Reshaping a nanobody against a Clostridium L-serine deaminase

Our target is L-serine deaminase from Clostridium, possibly just one domain of it, and our binder is a nanobody.

Target sequence: MDISIMDVIGPVMIGPSSSHTAGAARLGGAARALCGKTFNRAEFGLHGSFAKTYRGHGTDLALLAGIIGMSPEDGRIPDAFQIAAEQGLTWKFFEKQMEGVHENAVEIRLFDGEEQVLCMVGSSIGGGRIMINDLNGCRIDLSAELPAIVISHMDRKGMIHQITSVLLDEDMNVGTLKLTRNTKGEHALSIIEVDESVDDKILERLRRIPDVLSVQAVQI

Starting nanobody: QVQLVESGGGLVQAGGSLRLSCGASGTPLVFDRMGWYRQASGKQRELVASISDSGITLYADSVKGRFTISRDNAKNTVYLQMNSLKPEDTAVYYCKADNKITPGGSEYWGQGTQVTVSS

The predicted pose of the binder on its target:
């Protein structure tokens, strides 16, 4: 196990959210950030301890708060169900058994009508910290403790060179880079953690690279 | 009904600073992207700066390094700190906010606040 003492301290919580619900709000926020499209329906499949305790610990409220754009310290979290409904969102929570995941894992599916626009599996691992385990069927294991750029692209020669050339031109320092391939498809997912804050100029430049399908950033 | 209200505009000498604020009233909506646009007399409205709900920013080249956008999501408020102001920054500044949730995926605009920079 490669967890240091700094890995278990997590972000400092300010406001009405407890550290127990901060991870849930961050998971909702991560799903929102990784969704490149608008949506009007959300489904939460809760595993293990999440499934057994979510109502009594405000996990459902915090997950939904994150989906609608509230940070973990947002004072409006107690009103998240009302606010989400007024924005036209519908949602449901249910139990889901999942293999090889943390006890506090959730599968978040977002929809625009009948079209699924996101599927994310993530875990609340304590201290307000999260792990994004899977995105749209691809294992990514992203902690989101640094700003991250998530790029869906064709699995073609030279893609990493073109991506890193944009990052270099924008004076970004790459902390990590991970390429994940779908064994059934021609698609790949590049996950890049950077030291600097990400701005939309960089994201738009990356989107213009040929064979890039989508670019999202997680900066939660 | 959602109303965006700007404040902080005014007259300032070149090299000076102003801080614009924009808040939403009358609704609990949580906005996706918020930002500032400006329109000088006789010109088209242009983006000045915008910021996503997660803090991802975009700046017009003409203001980068001089202006800083920030937001307080709990207060549903966006700010523009304008430093080292130049006469060419003179314009009406408009606040804009977007919604990510369909069918509510609407954009909202404020009425604008005048910023005048004298030479």
């Amino acid at each position: 196990m490669d967890i240091s003492i700094m890995d278990v301290i997590g972000p400092v919580m300010i406001g009405p959210s407890s550290s127990h619900t901060a991870g849930a709000a961050r998971l909702g926020g991560a799903a929102r950030a990784l969704c490149g499209k608008t949506f009007n329906r959300a489904e939460f499949g809760l595993h293990g301890s999440f499934a057994k305790t979510y109502r009594g610990h405000g996990t459902d409220l915090a997950l939904l708060a994150g989906i609608i754009g509230m940070s973990p310290e947002d004072g409006r979290i107690p009103d998240a169900f009302q606010i989400a409904a007024e924005q036209g969102l519908t949602w449901k929570f249910f139990e889901k058994q999942m293999e090889g995941v943390h006890e506090n894992a959730v599968e978040i599916r977002l929809f625009d009508g009948e079209e699924q626009v996101l599927c994310m599996v993530g875990s609340s691992i304590g201290g307000g910290r999260i792990m994004i385990n899977d995105l749209n069927g691809c294992r990514i294991d992203l902690s989101a403790e640094l700003p991250a750029i998530v790029i869906s692209h064709m699995d073609r020669k030279g893609m990493i060179h073109q991506i890193t050339s944009v990052l270099l031109d924008e004076d970004m320092n790459v902390g990590t880079l991970k390429l994940t391939r779908n064994t059934k498809g021609e698609h790949a997912l590049s996950i890049i953690e950077v030291d600097e804050s990400v701005d939309d100029k960089i994201l738009e430049r990356l989107r213009r690279i040929p064979d890039v399908l989508s670019v999202q950033a997680v900066q939660i | 009904q959602v109303q965006l209200v700007e404040s902080g505009g005014g007259l300032v000498q070149a090299g000076g600073s102003l801080r614009l604020s924009c808040g939403a009233s009358g609704t609990p909506l949580v906005f996706d992207r918020m930002g500032w646009y400006r329109q000088a007399s006789g010109k088209q409205r242009e983006l000045v700066a915008s910021i996503s709900d997660s803090g991802i920013t975009l700046y017009a080249d003409s203001v980068k390094g001089r202006f800083t956008i920030s937001r307080d999501n709990a207060k549903n408020t966006v700010y523009l700190q304008m430093n080292s102001l130049k006469p060419e920054d003179t314009a009406v500044y408009y606040c804009k906010a977007d919604n990510k949730i369909t069918p509510g995926g609407s954009e909202y605009w404020g009425q604008g606040t005048q910023v005048t920079v004298s030479s």

Numbering runs sequentially along each chain, with no antibody scheme. Every structure and binding verdict here comes from computation rather than experiment.

The target's site includes helical R32, the loop from C35 to F39, a largely nonpolar patch around I68 and M70, the stretch from I83 to T90, and an acidic pair, D199 and D200. We compare each mutant with the parent sequence, meaning the best design so far.

1. Carrying V30H, D53E and T102N, the binder is predicted to bind far more weakly than the parent sequence, which we keep. In the parent, V30 of CDR1 rests on target I68, G69 and M70, D53 of CDR2 forms a salt bridge with target R32, and T102 of CDR3 pairs backbones with target F39. The mutant has no reliable pose, so we cannot say which change matters.

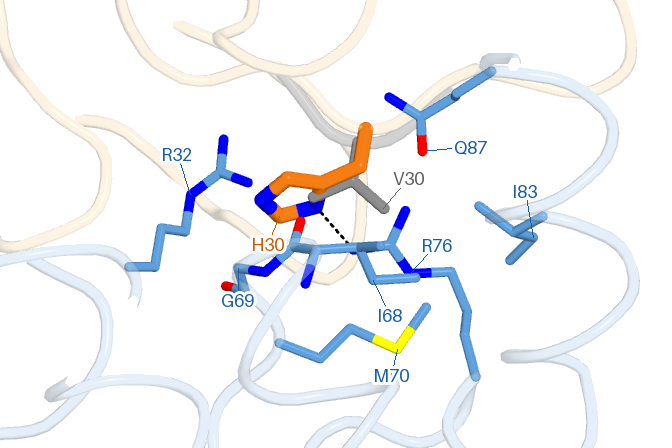
V30H near target I68, G69 and M70, with the old side chain gray, the new one orange and target residues blue. The close-ups each come from a single predicted structure, whose polar contacts are dashed; only those that persist from model to model count as bonds in the text.

2. T102R is predicted to be binding-neutral, and we leave it behind. Packing against target T38 gives way to a backbone hydrogen bond with that residue, while the pairing with F39 survives. Perhaps this position works mainly through its main chain.

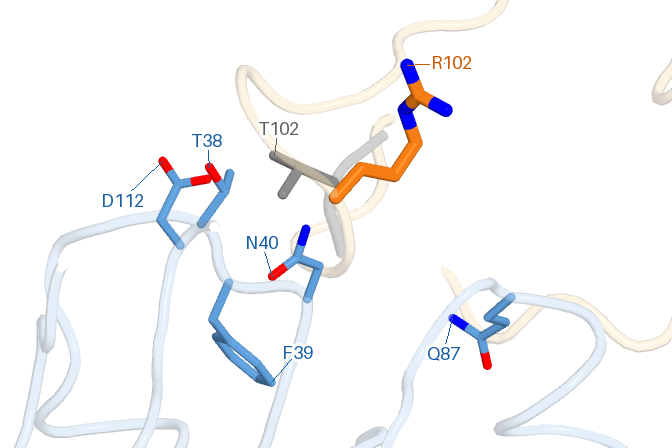
T102R beside target T38, F39 and N40.

3. Now, when it comes to K100N, predicted binding gets much worse, so the parent sequence stays. K100 in CDR3 lies against target R32, T38 and F39, and hydrogen-bonds to the backbone of R32 and C35. With asparagine, no convincing pose emerges. It is probably too short to span the same distance, and it lacks lysine's charged tip.

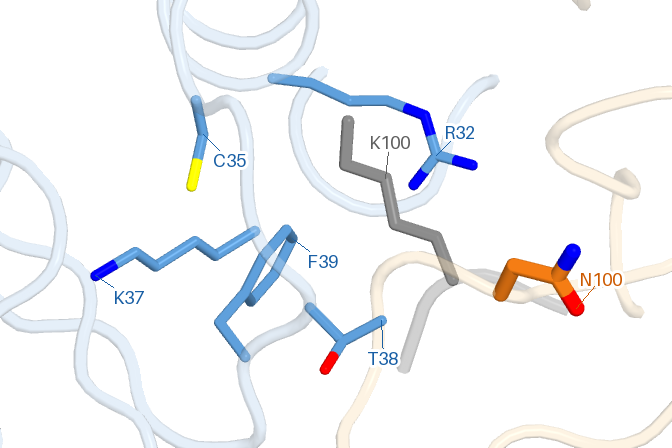
K100N laid onto the parent's pose, with target R32, C35 and F39.

4. When you put I101H into the binder, computed affinity falls sharply, and we discard it. This CDR3 isoleucine nestles against target F39, Q87 and L89, whereas the mutant cannot be placed with confidence. A flat, polar ring likely suits those greasy phenylalanine and leucine neighbors poorly.

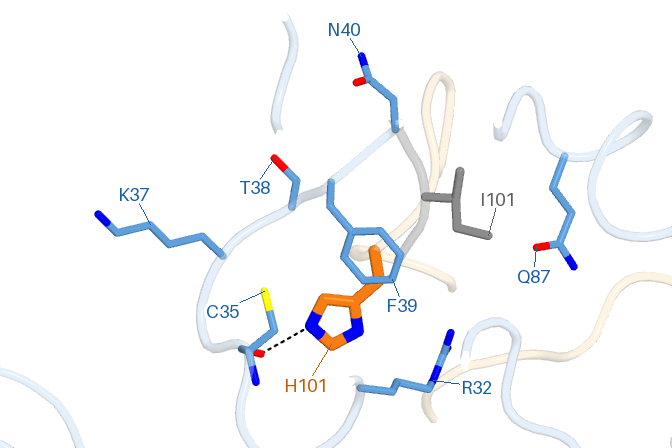
I101H near target F39 and Q87.

5. With F31I, D53G and I56D, the binder is predicted to be badly impaired, and the parent sequence stands. Binder F31 only grazes target R32, but D53 makes the salt bridge to it, and I56 in CDR2 leans on target D199 and Q219. Removing that bridge or bringing an acid toward D199 could each hurt, though without a trustworthy pose these remain guesses.

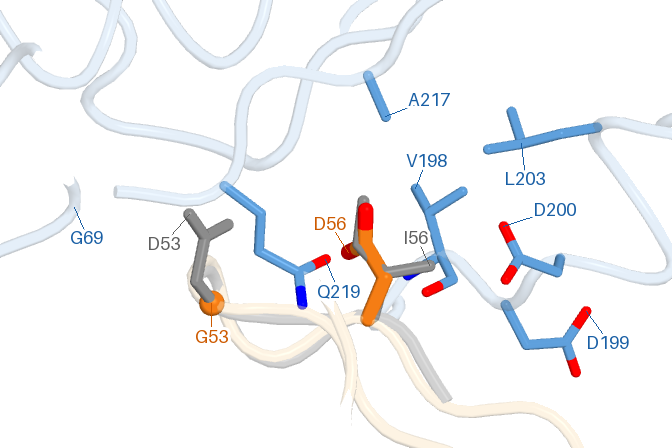
I56D and D53G laid onto the parent's pose, with target D199, D200 and Q219.

6. V30I is a predicted gain for binding, and it joins the parent sequence. Isoleucine keeps valine's contacts with target I68, G69 and M70 and also reaches R76. One extra carbon presumably covers this surface better. The gain comes even though binder residues 30 and N99 lose their hydrogen bonds to target Q87, and binder K64 approaches the similarly charged target K201.

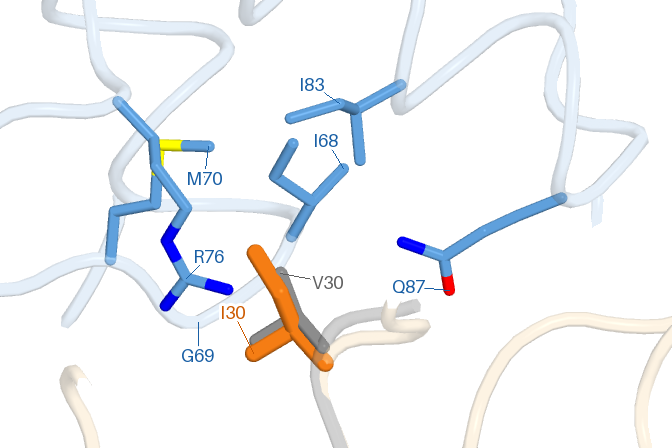
V30I against target I68, G69, M70 and R76.

7. As for I30D, I56K and K100S, modelled binding gets far worse, and none is kept. We are putting a charge on the patch that I30 covers, adding another where I56 meets target V198, D199, D200 and L203, and cutting back the lysine that reaches C35. No dependable pose results. Shortening K100 has already hurt on its own, so that may be enough.

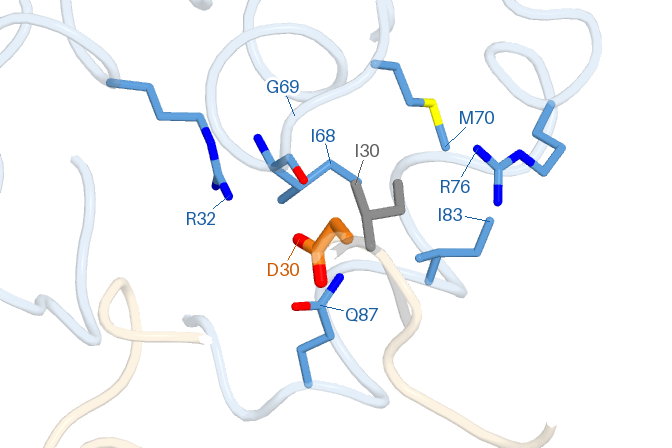
I30D laid onto the parent's pose, with target I68, G69 and M70.

8. Put in S54F and T102S, and predicted affinity falls, so we stay with the parent sequence. In CDR2, serine touches target Q219, while phenylalanine instead meets G29, S71 and I220. S102 loses threonine's hydrogen bonds to target F39 and D112 and only brushes T38. Binder I56 and T57 also let go of target D200. The bulky ring may displace CDR2, but we cannot separate the two changes.

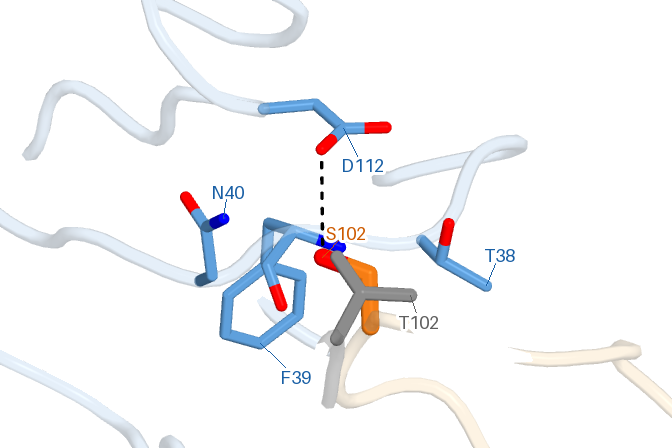
T102S with target T38, F39 and D112.

9. Carrying P28L, S54I and N99L, the binder has improved predicted binding, and all three go forward. In CDR1, P28 skims target R76, whereas leucine settles against I83 and E86. I54 and L99 make only glancing contact. Binder I30 now touches target I83 and regains its backbone bond to Q87, though the bonds from binder N73 to target R76 and binder T102 to target D112 disappear. Better CDR1 packing is a plausible explanation, but no change is tested alone.

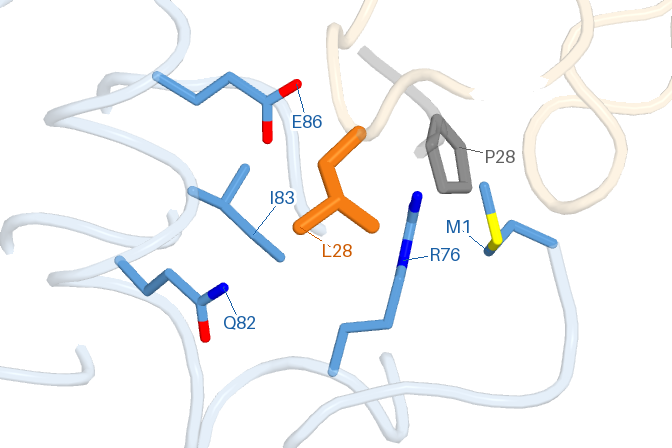
P28L beside target R76, I83 and E86.

10. T27H with T102N is a predicted loss for binding, and we drop both. Neither residue at CDR1 position 27 makes lasting contact with the target. N102 keeps the backbone pairing with target F39 but no longer rests on T38. Since arginine gives up that packing without harm, the contacts do not really explain this result.

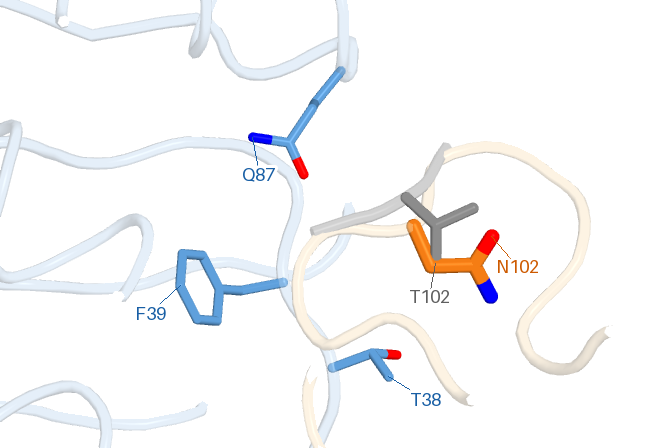
T102N near target T38 and F39.

11. When it comes to T102A and P103R, computed binding gets better, and this becomes the parent sequence. A102 gives up packing on target T38 but keeps the F39 pairing and adds a backbone hydrogen bond to N40. P103 hardly touches the target, whereas arginine lies along N40 and hydrogen-bonds to T90 and the backbone of N40 and G88. A long side chain rich in hydrogen-bond donors seems suited to this polar edge, though the pair shares the credit.

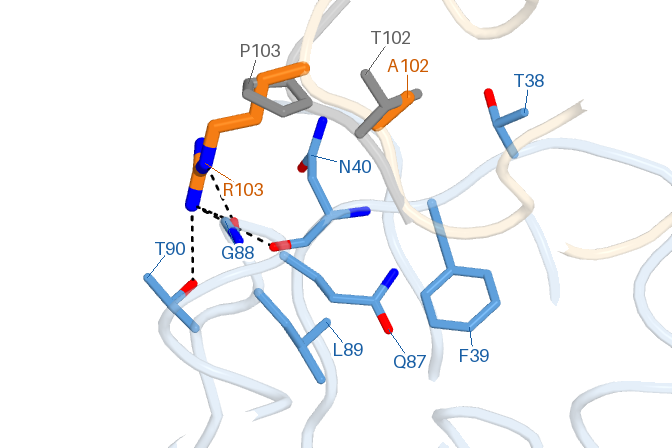
T102A and P103R with target F39, N40, G88 and T90.

12. When you introduce L29F, L58V and K100R, expected affinity falls, and the parent sequence remains. F29 in CDR1 still touches target Q87, and V58 in CDR2 still touches D200. R100, however, trades lysine's bond to the target C35 backbone for one to the R32 backbone, and its charge sits close to that of R32. Repulsion may contribute. Binder L28 also leaves target Q82 and E86, and R103 loses its bond to N40.

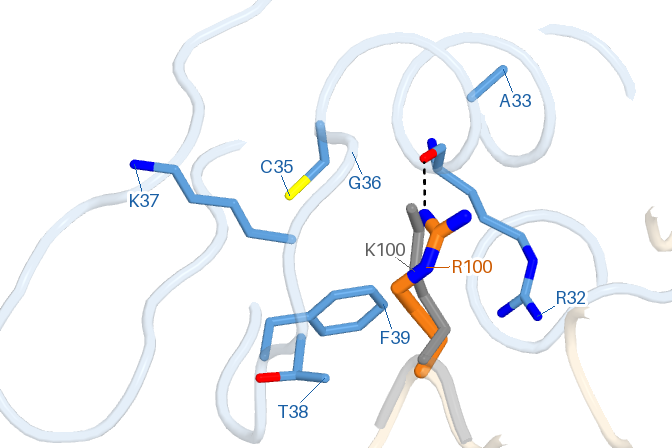
K100R among target R32, C35 and F39.

13. With K100L and S106Q, the binder is predicted to be severely impaired, so we keep neither. Leucine packs against target R32, K37, T38 and F39, but the hydrogen bonds to C35 and F39 are gone. Binder A102 and R103 lose their hold on target N40, and CDR3 position 106 loses its faint touch on T38. It looks as though packing alone cannot anchor this loop.

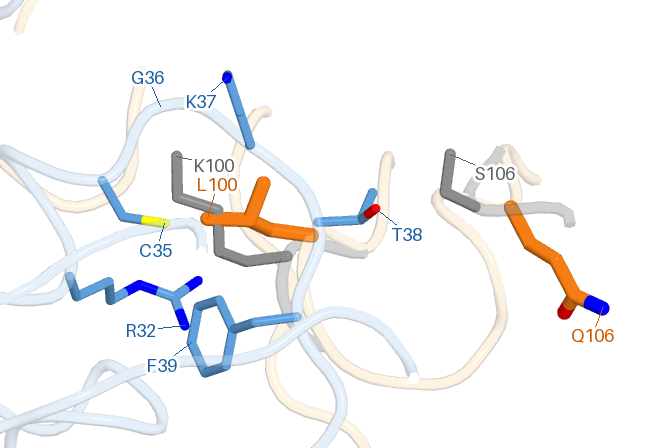
K100L and S106Q, with target R32, K37, T38 and F39.

14. L28Y, I56W and K100W together are a large predicted loss, and we set them aside. Aromatic rings replace the leucine on target Q82, I83 and E86, the isoleucine on D199, and the lysine bonded to C35. The pose is too uncertain to read. Crowding is possible, and losing the lysine again is an obvious suspect.

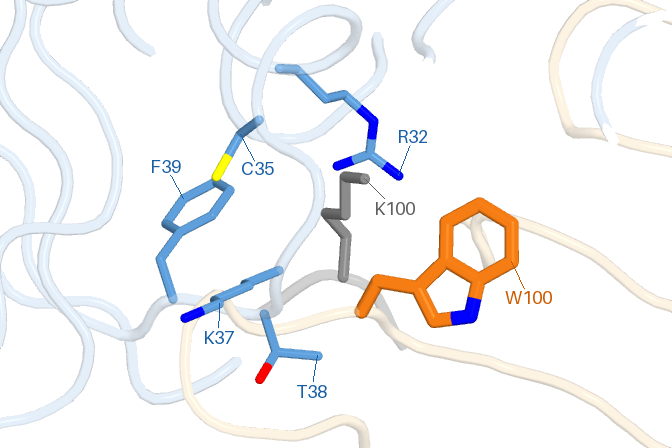
K100W laid onto the parent's pose, with target R32, C35 and F39.

15. Now, with L29I, F31P, S50T and L58T, predicted binding gets better, and all four enter the parent sequence. In CDR2, S50 makes no stable contact, but T50 hydrogen-bonds to target D200. L58 simply packs on D200, while T58 also bonds to its backbone and touches K201. Hydroxyls plausibly suit this charged surface, although neither change is isolated. I29 and P31 keep their predecessors' contacts. Elsewhere, binder R33 packs onto target D200, I30 gains a backbone bond to R32 but leaves I68, and L28 leaves Q82 and E86.

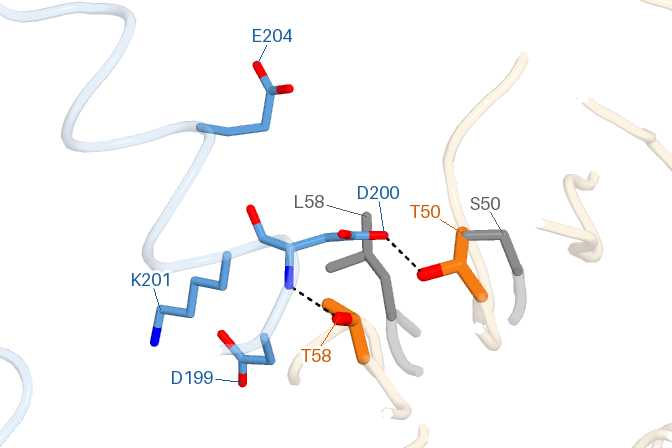
L58T and S50T beside target D199, D200 and K201.

16. When you put in L28Y and I30S, predicted affinity holds, so the parent sequence is retained. L28 has a backbone bond to target Q87; tyrosine instead bonds to R76 and rests on I83. Serine gives up isoleucine's packing on target G69 and M70, keeps the backbone bond to R32, and adds hydrogen bonds to Q87 and the I68 backbone. Binder I101 also picks up target Q87. The new contacts may offset the lost ones.

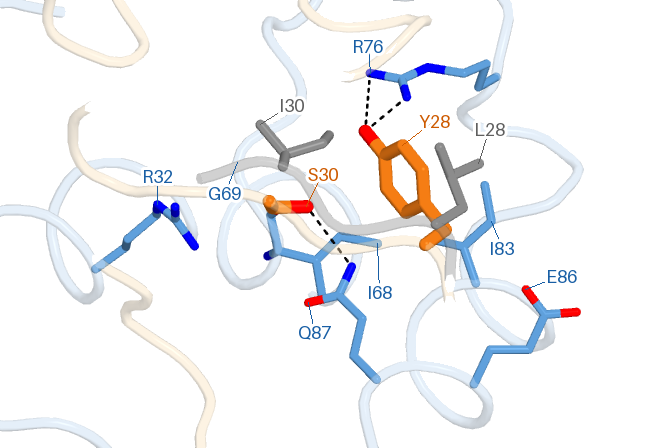
I30S and L28Y with target I68, R76, I83 and Q87.

17. Carrying K100M, the binder is predicted to bind far more weakly than the parent sequence, which stays. Lysine packs on target R32 and F39 and bonds to the C35 backbone, while the methionine mutant has no credible pose. Methionine is nearly as long and also unbranched, so the charged, hydrogen-bonding tip is probably what matters.

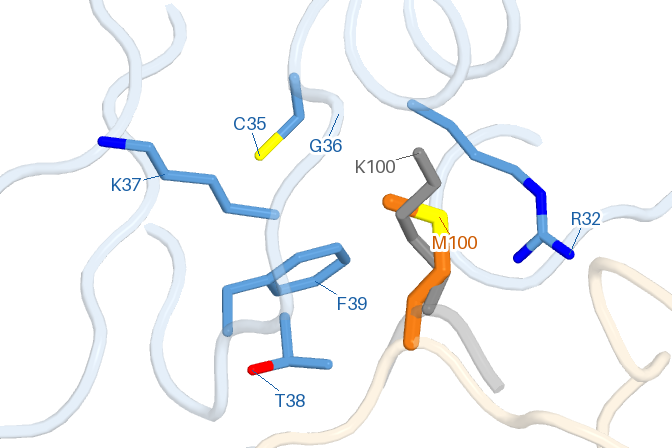
K100M near target R32, C35 and F39.

The best design overall is mutant 15, which combines P28L, L29I, V30I, F31P, S50T, S54I, L58T, N99L, T102A and P103R. Its interface is confidently modelled, and it is predicted to bind far better than the starting nanobody.

Its sequence: QVQLVESGGGLVQAGGSLRLSCGASGTLIIPDRMGWYRQASGKQRELVATISDIGITTYADSVKGRFTISRDNAKNTVYLQMNSLKPEDTAVYYCKADLKIARGGSEYWGQGTQVTVSS

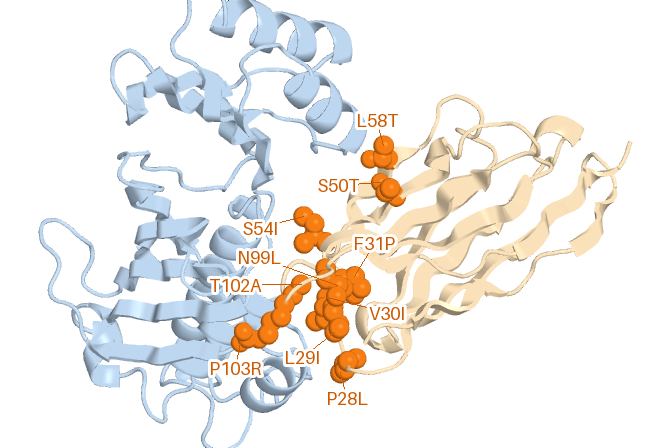
The whole final complex, target pale blue and binder pale orange, with side chains that differ from the start as orange spheres.

So what does this target want? The predictions favor a CDR3 with lysine at 100 reaching the target's C35 backbone, and hydrophobic isoleucine at 101 against F39 and L89. They favor backbone pairing with F39 from position 102, where alanine works alongside an arginine at 103 that engages N40 and G88.

In CDR1, they favor aliphatic residues at 28 to 30, with isoleucine over valine at 30 against target G69 and M70, although serine there is tolerated together with Y28. Around target D200, the favored design offers R33 for a salt bridge and threonines at 50 and 58 for hydrogen bonds. It also keeps D53 opposite target R32, and I56 against D199 and Q219.

Above all, the predictions argue against replacing K100 or putting histidine at 101. Changes at 53 and 56, phenylalanine at 54 and asparagine at 102 also warrant caution, though we see them fare poorly only in combination with other changes.